Q: The site centres on a phenylalanine that projects from a helix of the target, a DUF3310 domain-containing protein. The binder is a helical minibinder of 72 residues.

Target sequence: MSVDLVNNPPHYSAFGFESLELLEKVFNLMPEKNMIFYIGNALKYSIRSKFKGNEIQDLKKIEFYIKRCSKLISEDFKIFESKEIMCYLTKISEKDFKLFLLINDIIHFALNPSQRNYNAVENHIKKYIRERI

Starting binder: MTEAEKIDAAIDKVFEKFYKLARKAMKVARGDNDLSEEEVKELFEKGRKKARKLAAKIDELYERLEEVEEEQ

The two are predicted to dock like this:
Amino acid sequence: MSVDLVNNPPHYSAFGFESLELLEKVFNLMPEKNMIFYIGNALKYSIRSKFKGNEIQDLKKIEFYIKRCSKLISEDFKIFESKEIMCYLTKISEKDFKLFLLINDIIHFALNPSQRNYNAVENHIKKYIRERI
Amino acid sequence: MTEAEKIDAAIDKVFEKFYKLARKAMKVARGDNDLSEEEVKELFEKGRKKARKLAAKIDELYERLEEVEEEQ
């Protein structure tokens, strides 16, 4: 099995934007840069979860990557609201309201990586997976 | 206020409504509630419909803002 990056384009057509655009905006605002790889993968799999036919596997990967952040939790920060990020989220919400809520919760944790927000997003992804089994 | 400023203010109000909708629905999605499964389904369906209307309004307002800025 090999990954062909030239022939595996980003998942942009489903929501009207390239997923990397949203990820870069989130990365720029994250207080804990050491979480970027984990948050980036969690967001990537959440965005693609409806389109590749492996939804449950993708959802479990989200849970896996979120759990990798558990040892990187920091003090609470005030959440930074971004109209740019919300514009991308509104495009997702038009297609899948529940997926929008999950992605919003992941971003909320990424921008304020407290224990409280970690618990919230972990519980959310567990419930989201449970509803689809 | 200029027309552009009026449009910006309208955009802010729509995002505020969208944020309030998301906060309410996110608490339910996390399981922080005593709602029945039927009540949750009804809330999410109403939320989906409202989100679509708000998103369409956002798109409309940004298009109008772009038009006003191009006419300068």

How do the two meet?

A: That phenylalanine, the target's F97, lies against the binder's L21, A25, F44, R48 and A51. Binder F15 and F18 cover the area around target M86, while binder D12 and R30 form salt bridges with target K83 and D105. All structures and outcomes here come from computation, with no experimental measurement behind them.

Q: What does Y to N at position 19 of the binder do?

A: It is predicted to improve binding, and this candidate becomes the current lead. On the first helix, the tyrosine only grazes the target's E81, whereas the asparagine rests against target M86. Binder M26 also gains contact with target L101, so the smaller side chain may let the helix settle more closely.

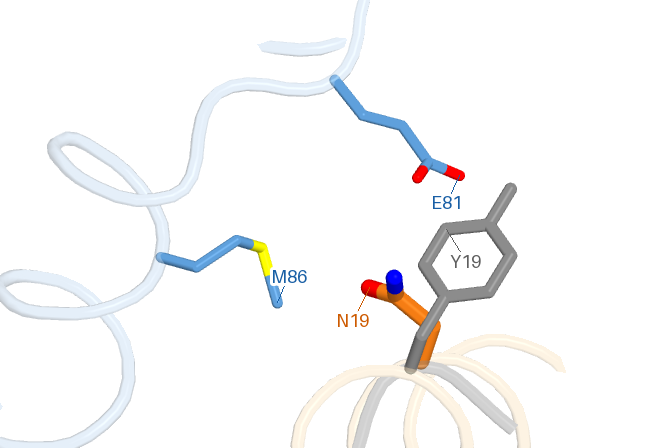
Y to N at position 19 near E81 and M86, with the old side chain gray, the new one orange and target residues blue. The close-ups each come from a single predicted structure, whose polar contacts are dashed; the text follows the consensus of the predictions, so the two can differ.

Q: What about F to M at position 15?

A: The mutation is predicted to be neutral, so the current lead stays. Methionine lies against the same target residues as phenylalanine: K83, M86 and C87. A flexible nonpolar chain apparently serves this sulfur-rich patch about as well as a ring.

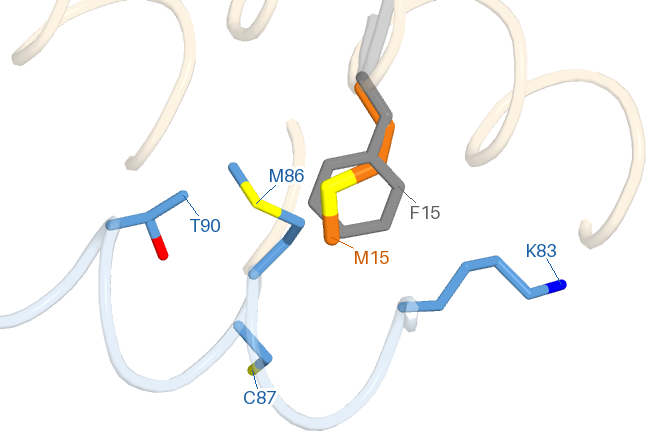
F to M at position 15, with target K83, M86, C87 and T90.

Q: And F to W at position 15?

A: That gives a large predicted loss. Tryptophan keeps the old contacts and reaches target T90, but binder D8 loses a salt bridge with target K83, and binder F18 leaves target S93. The larger ring probably disturbs the fit of its neighbors.

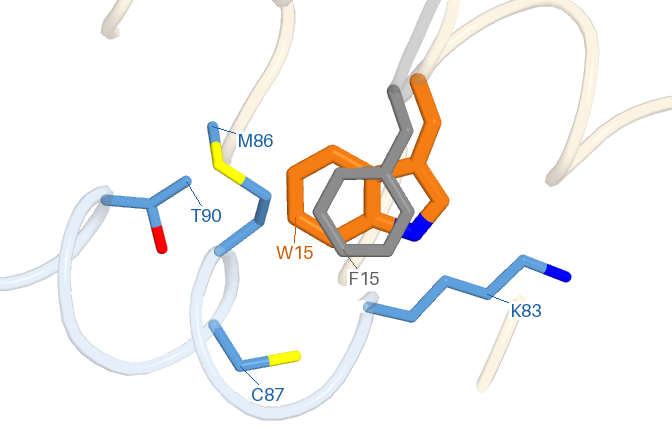
F to W at position 15, with target K83, M86, C87 and T90.

Q: How does A to N at position 22 fare?

A: It is strongly disfavored by the calculation. Both side chains sit against the target's F100, and binder A29 even gains contact with target L101. The likely cost is forcing a larger, polar amide against an aromatic ring, where its hydrogen-bonding needs are poorly met.

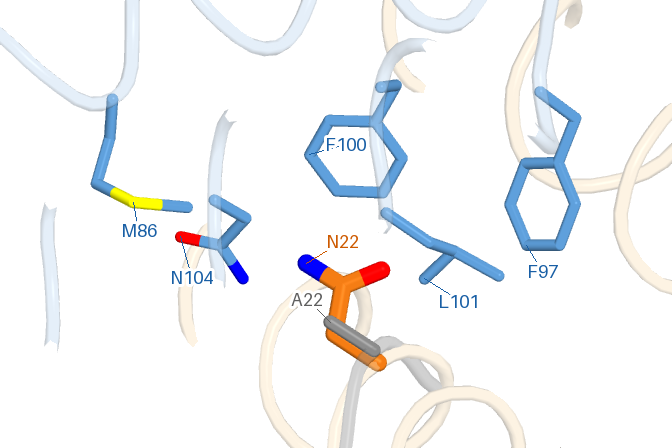
A to N at position 22, with target M86, F97, F100, L101 and N104.

Q: Suppose we combine F to Y at position 15, V to I at position 28 and F to Y at position 44.

A: Together they are computed to be highly unfavorable. Binder Y15 adds contact with target T90 and a hydrogen bond to the backbone of C87. Binder I28 makes a backbone hydrogen bond to target K127, which valine only brushes, and Y44 keeps the contacts with target F97, K98 and L101. Binder R30, however, loses target H124. Burying hydroxyl groups may cost more than the new bonds repay, but no single mutation can be blamed.

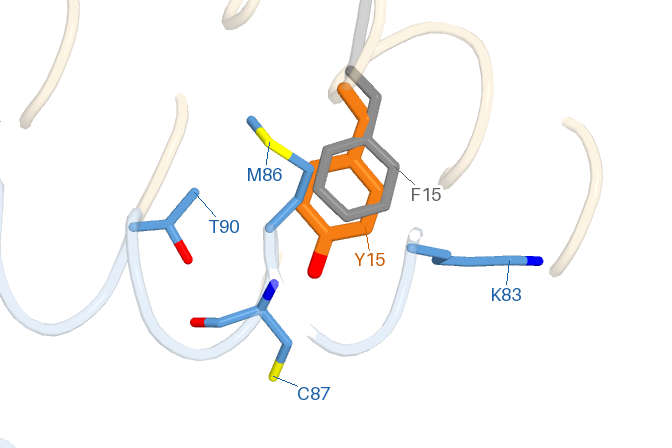
F to Y at position 15, with target K83, M86, C87 and T90.

Q: What happens with E to A at position 16, D to E at position 32 and G to S at position 47?

A: This candidate is predicted to be beneficial and becomes the current lead, keeping N19. On the second helix, S47 rests against the target's F97, which glycine hardly reaches. Position 16 has no lasting target contact either way, and E32, in the loop, just begins to touch target A120. Serine may fill a small gap, and alanine generally suits helices, but the credit belongs to the set.

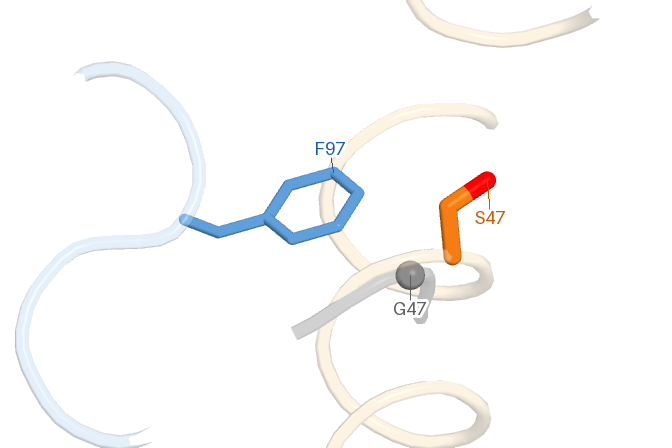
G to S at position 47, with target F97.

Q: Does E to D at position 37 matter?

A: No appreciable change in binding is predicted, and it is not carried forward. Neither acid, early in the second helix, holds a contact with the target, and the charge is the same.

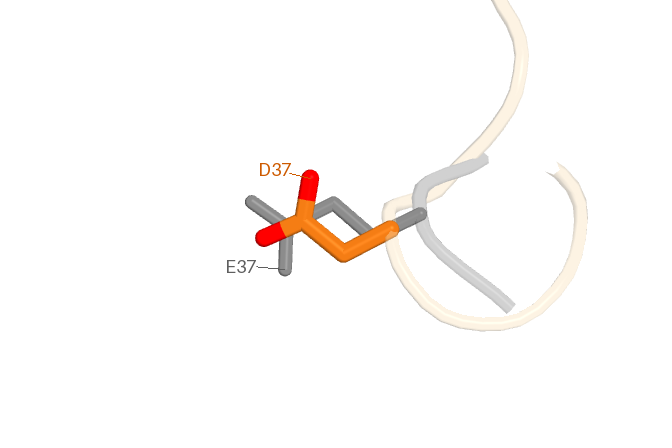
E to D at position 37, with no target residue close enough to draw.

Q: And D to E at position 12?

A: The calculation finds it neutral, so D12 stays. Glutamate preserves the salt bridge with the target's K83 and also leans against that lysine. Either length of acid seems able to reach the flexible amine.

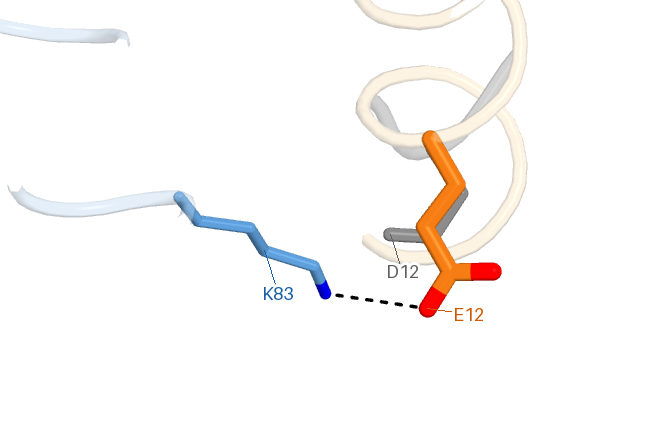
D to E at position 12, with target K83.

Q: What about K to D at position 41?

A: Predicted binding is essentially unchanged, and K41 is kept. Neither residue engages the target from this spot on the second helix, which probably explains why a charge reversal is tolerated.

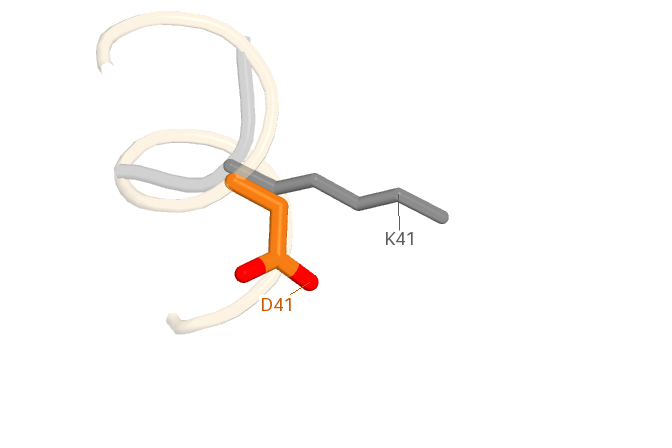
K to D at position 41, with no target residue close enough to draw.

Q: How about V to D at position 40?

A: This is predicted to impair binding, although neither residue has a lasting target contact. Elsewhere, binder S47 loses the target's F97 while F44 regains it, F15 reaches target T90, and V28 forms a backbone hydrogen bond to target K127. These mixed shifts don't clearly explain the loss. A charge replacing valine may upset the binder's own packing.

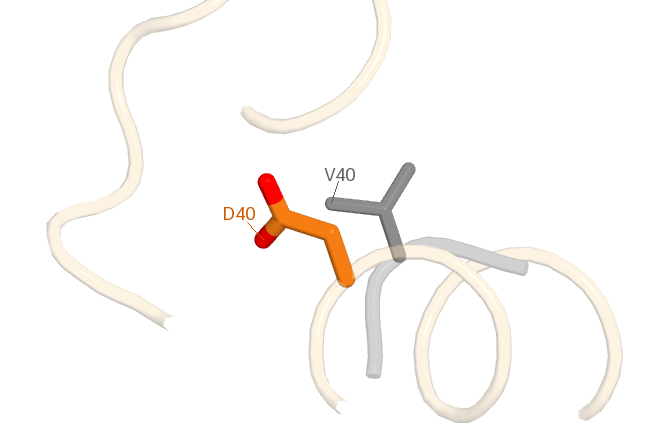
V to D at position 40, with no target residue close enough to draw.

Q: Take F to Q at position 15, N to K at position 19 and R to I at position 48.

A: The predicted loss is large, and the binder adopts a different pose. Q15 holds none of phenylalanine's contacts with target K83, M86 and C87. K19 trades target M86 for a faint touch on E81, and I48 leaves target F97 to skim M86 and T90. Losing a nonpolar anchor at 15 is a plausible cause, though the three effects cannot be separated.

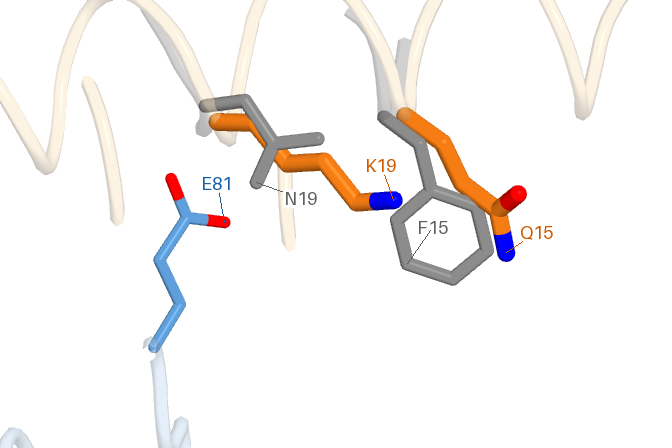
F to Q at position 15 and N to K at position 19, with target E81 and the old binder overlaid on the new pose.

Q: What does R to S at position 52 do?

A: It is computed to make little difference and is not adopted. Neither side chain keeps contact with the target, so this part of the second helix seems not to need arginine's length or charge.

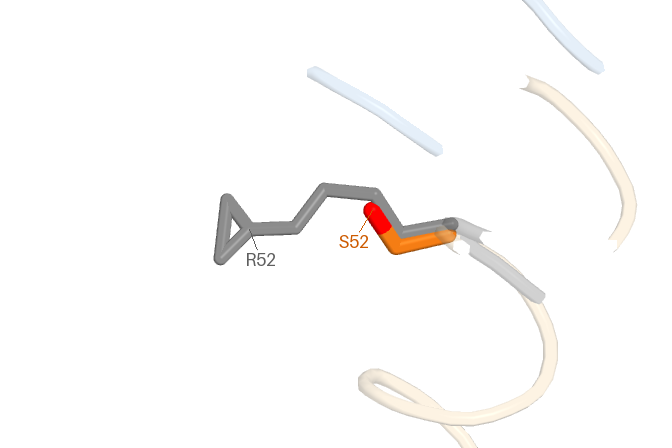
R to S at position 52, with no target residue close enough to draw.

Q: And A to G at position 56?

A: The predicted effect is neutral, leaving the current lead in place. Alanine's slight contact with target E94 disappears, and binder N19 gains a hydrogen bond to target E81. Glycine usually weakens a helix, but no net penalty shows here.

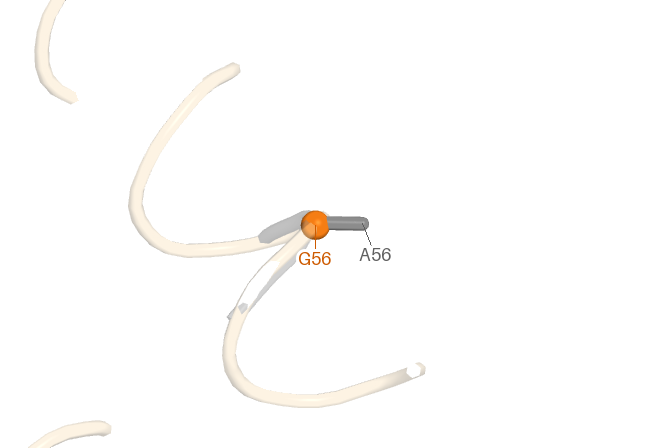
A to G at position 56, with no target residue close enough to draw.

Q: What about D to A at position 59?

A: The calculation neither favors nor disfavors it, so D59 remains. Aspartate sits near the target's E94, another negative charge, while alanine makes no lasting contact. Removing the apparent repulsion achieves little, perhaps because water already screens it.

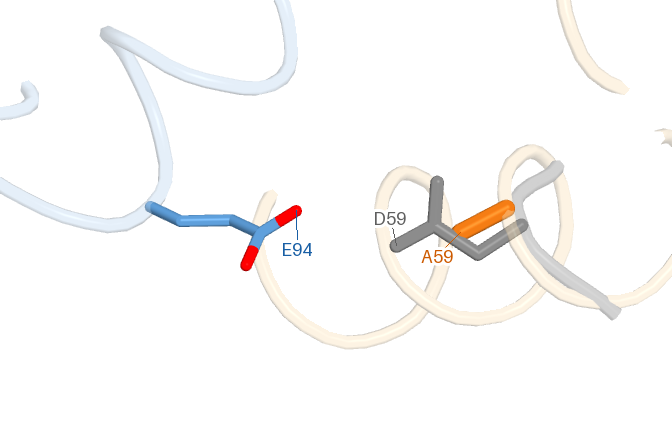
D to A at position 59, with target E94.

Q: Suppose we make A to E at position 16, N to Y at position 19 and S to G at position 47.

A: That is computed to be unfavorable. All three restore starting residues. Y19 gives up target M86 and only grazes E81, G47 hardly reaches target F97, and position 16 stays out of contact. Binder M26 loses target L101, though F44 regains F97. This supports keeping the earlier mutations, without showing what each contributes.

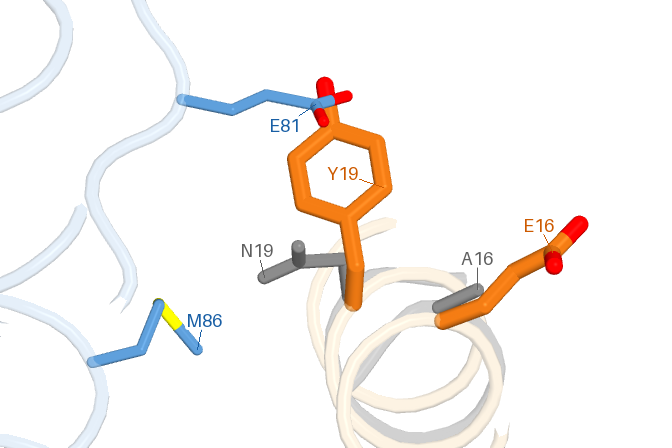
N to Y at position 19 and A to E at position 16, with target E81 and M86.

Q: How do D to E at position 12, A to Q at position 22 and G to F at position 31 fare?

A: They are predicted to impair binding severely, and the pose changes. E12 has no salt bridge with target K83, and Q22 moves from target F100 to M86. In the loop, where glycine only brushes target K127, F31 lies against N123, H124 and K127 and makes a backbone hydrogen bond to D105. Since E12 is tolerated alone, suspicion falls on the other two. Crowding at 22 would fit the asparagine result.

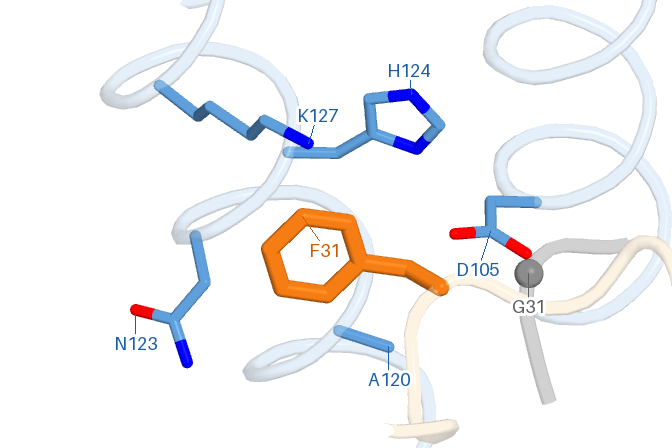
G to F at position 31, with target D105, A120, N123, H124 and K127 and the old binder overlaid on the new pose.

Q: What about R to E at position 23?

A: It is predicted to be neutral, and R23 stays. Although it adjoins A22 on the first helix, neither side chain holds onto the target, so its charge seems to matter little.

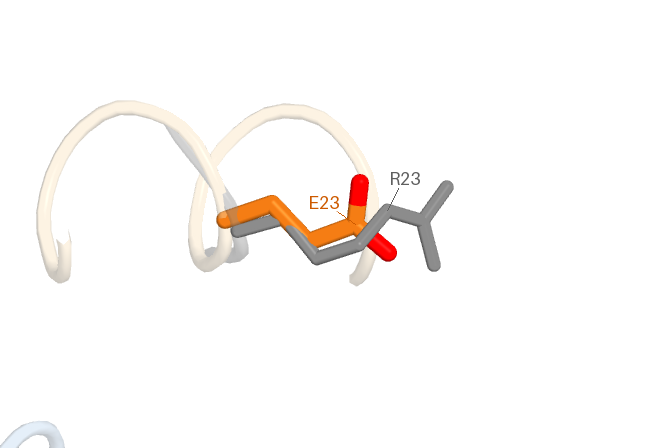
R to E at position 23, with no target residue close enough to draw.

Q: And V to T at position 28?

A: Binding is computed to be much the same, so valine is retained. Both residues only skim the target's K127. Threonine has a similar shape, and its hydroxyl can probably stay in water at this edge.

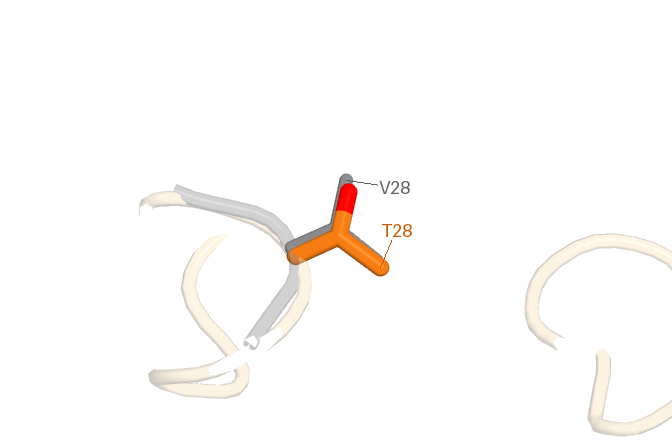
V to T at position 28, with target K127.

Q: What follows from A to V at position 25, F to L at position 44 and R to S at position 48?

A: The result is a predicted loss. V25 keeps alanine's contacts with target F97 and L101, S48 still meets F97, and binder A29 gains L101. But where F44 lies firmly against target K98 and L101, leucine only brushes them and F97. Thinner coverage of this nonpolar patch may be responsible, though the mutations are not isolated.

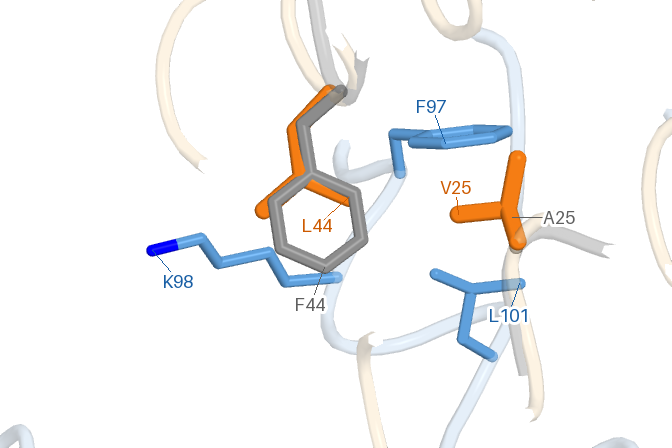
F to L at position 44 and A to V at position 25, with target F97, K98 and L101.

Q: Which design is best overall?

A: The one carrying E to A at position 16, Y to N at position 19, D to E at position 32 and G to S at position 47. It shows a large predicted gain over the start, with a confidently modelled interface.

Final binder: MTEAEKIDAAIDKVFAKFNKLARKAMKVARGENDLSEEEVKELFEKSRKKARKLAAKIDELYERLEEVEEEQ

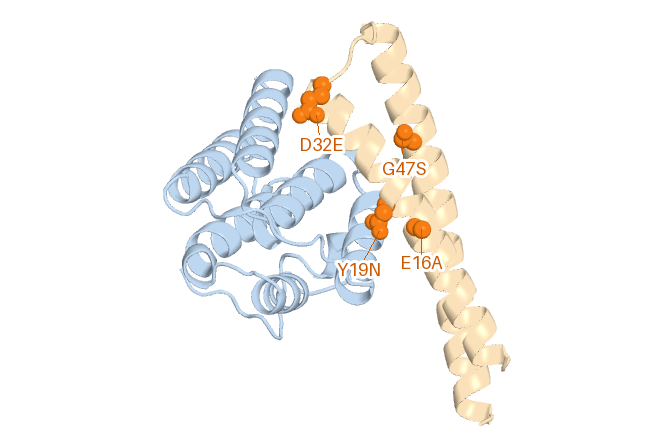
The final complex, with the target pale blue, the binder pale orange and side chains that differ from the start as orange spheres.

Q: So what does this target want from a binder?

A: The predictions favor a close fit over two largely nonpolar patches. Around target M86 and C87, they favor phenylalanine or methionine at binder position 15 and asparagine over tyrosine at 19, with F18 alongside. Around target F97, F100 and L101, they favor a small side chain at 22. The best design also has A25, M26, F44, S47, R48 and A51 there, though their individual contributions are not established. At the edges, either acid at 12 pairs with target K83, aided by D8, and R30 pairs with target D105.

Binder positions 23, 37, 41 and 52 appear tolerant, and removing the acid at 59 brings no predicted gain. The calculations argue against tryptophan at 15, asparagine at 22 and aspartate at 40. Less certainly, because the evidence comes from combinations, they discourage polar side chains at 15, glutamine at 22, a bulky ring at 31 and replacing F44.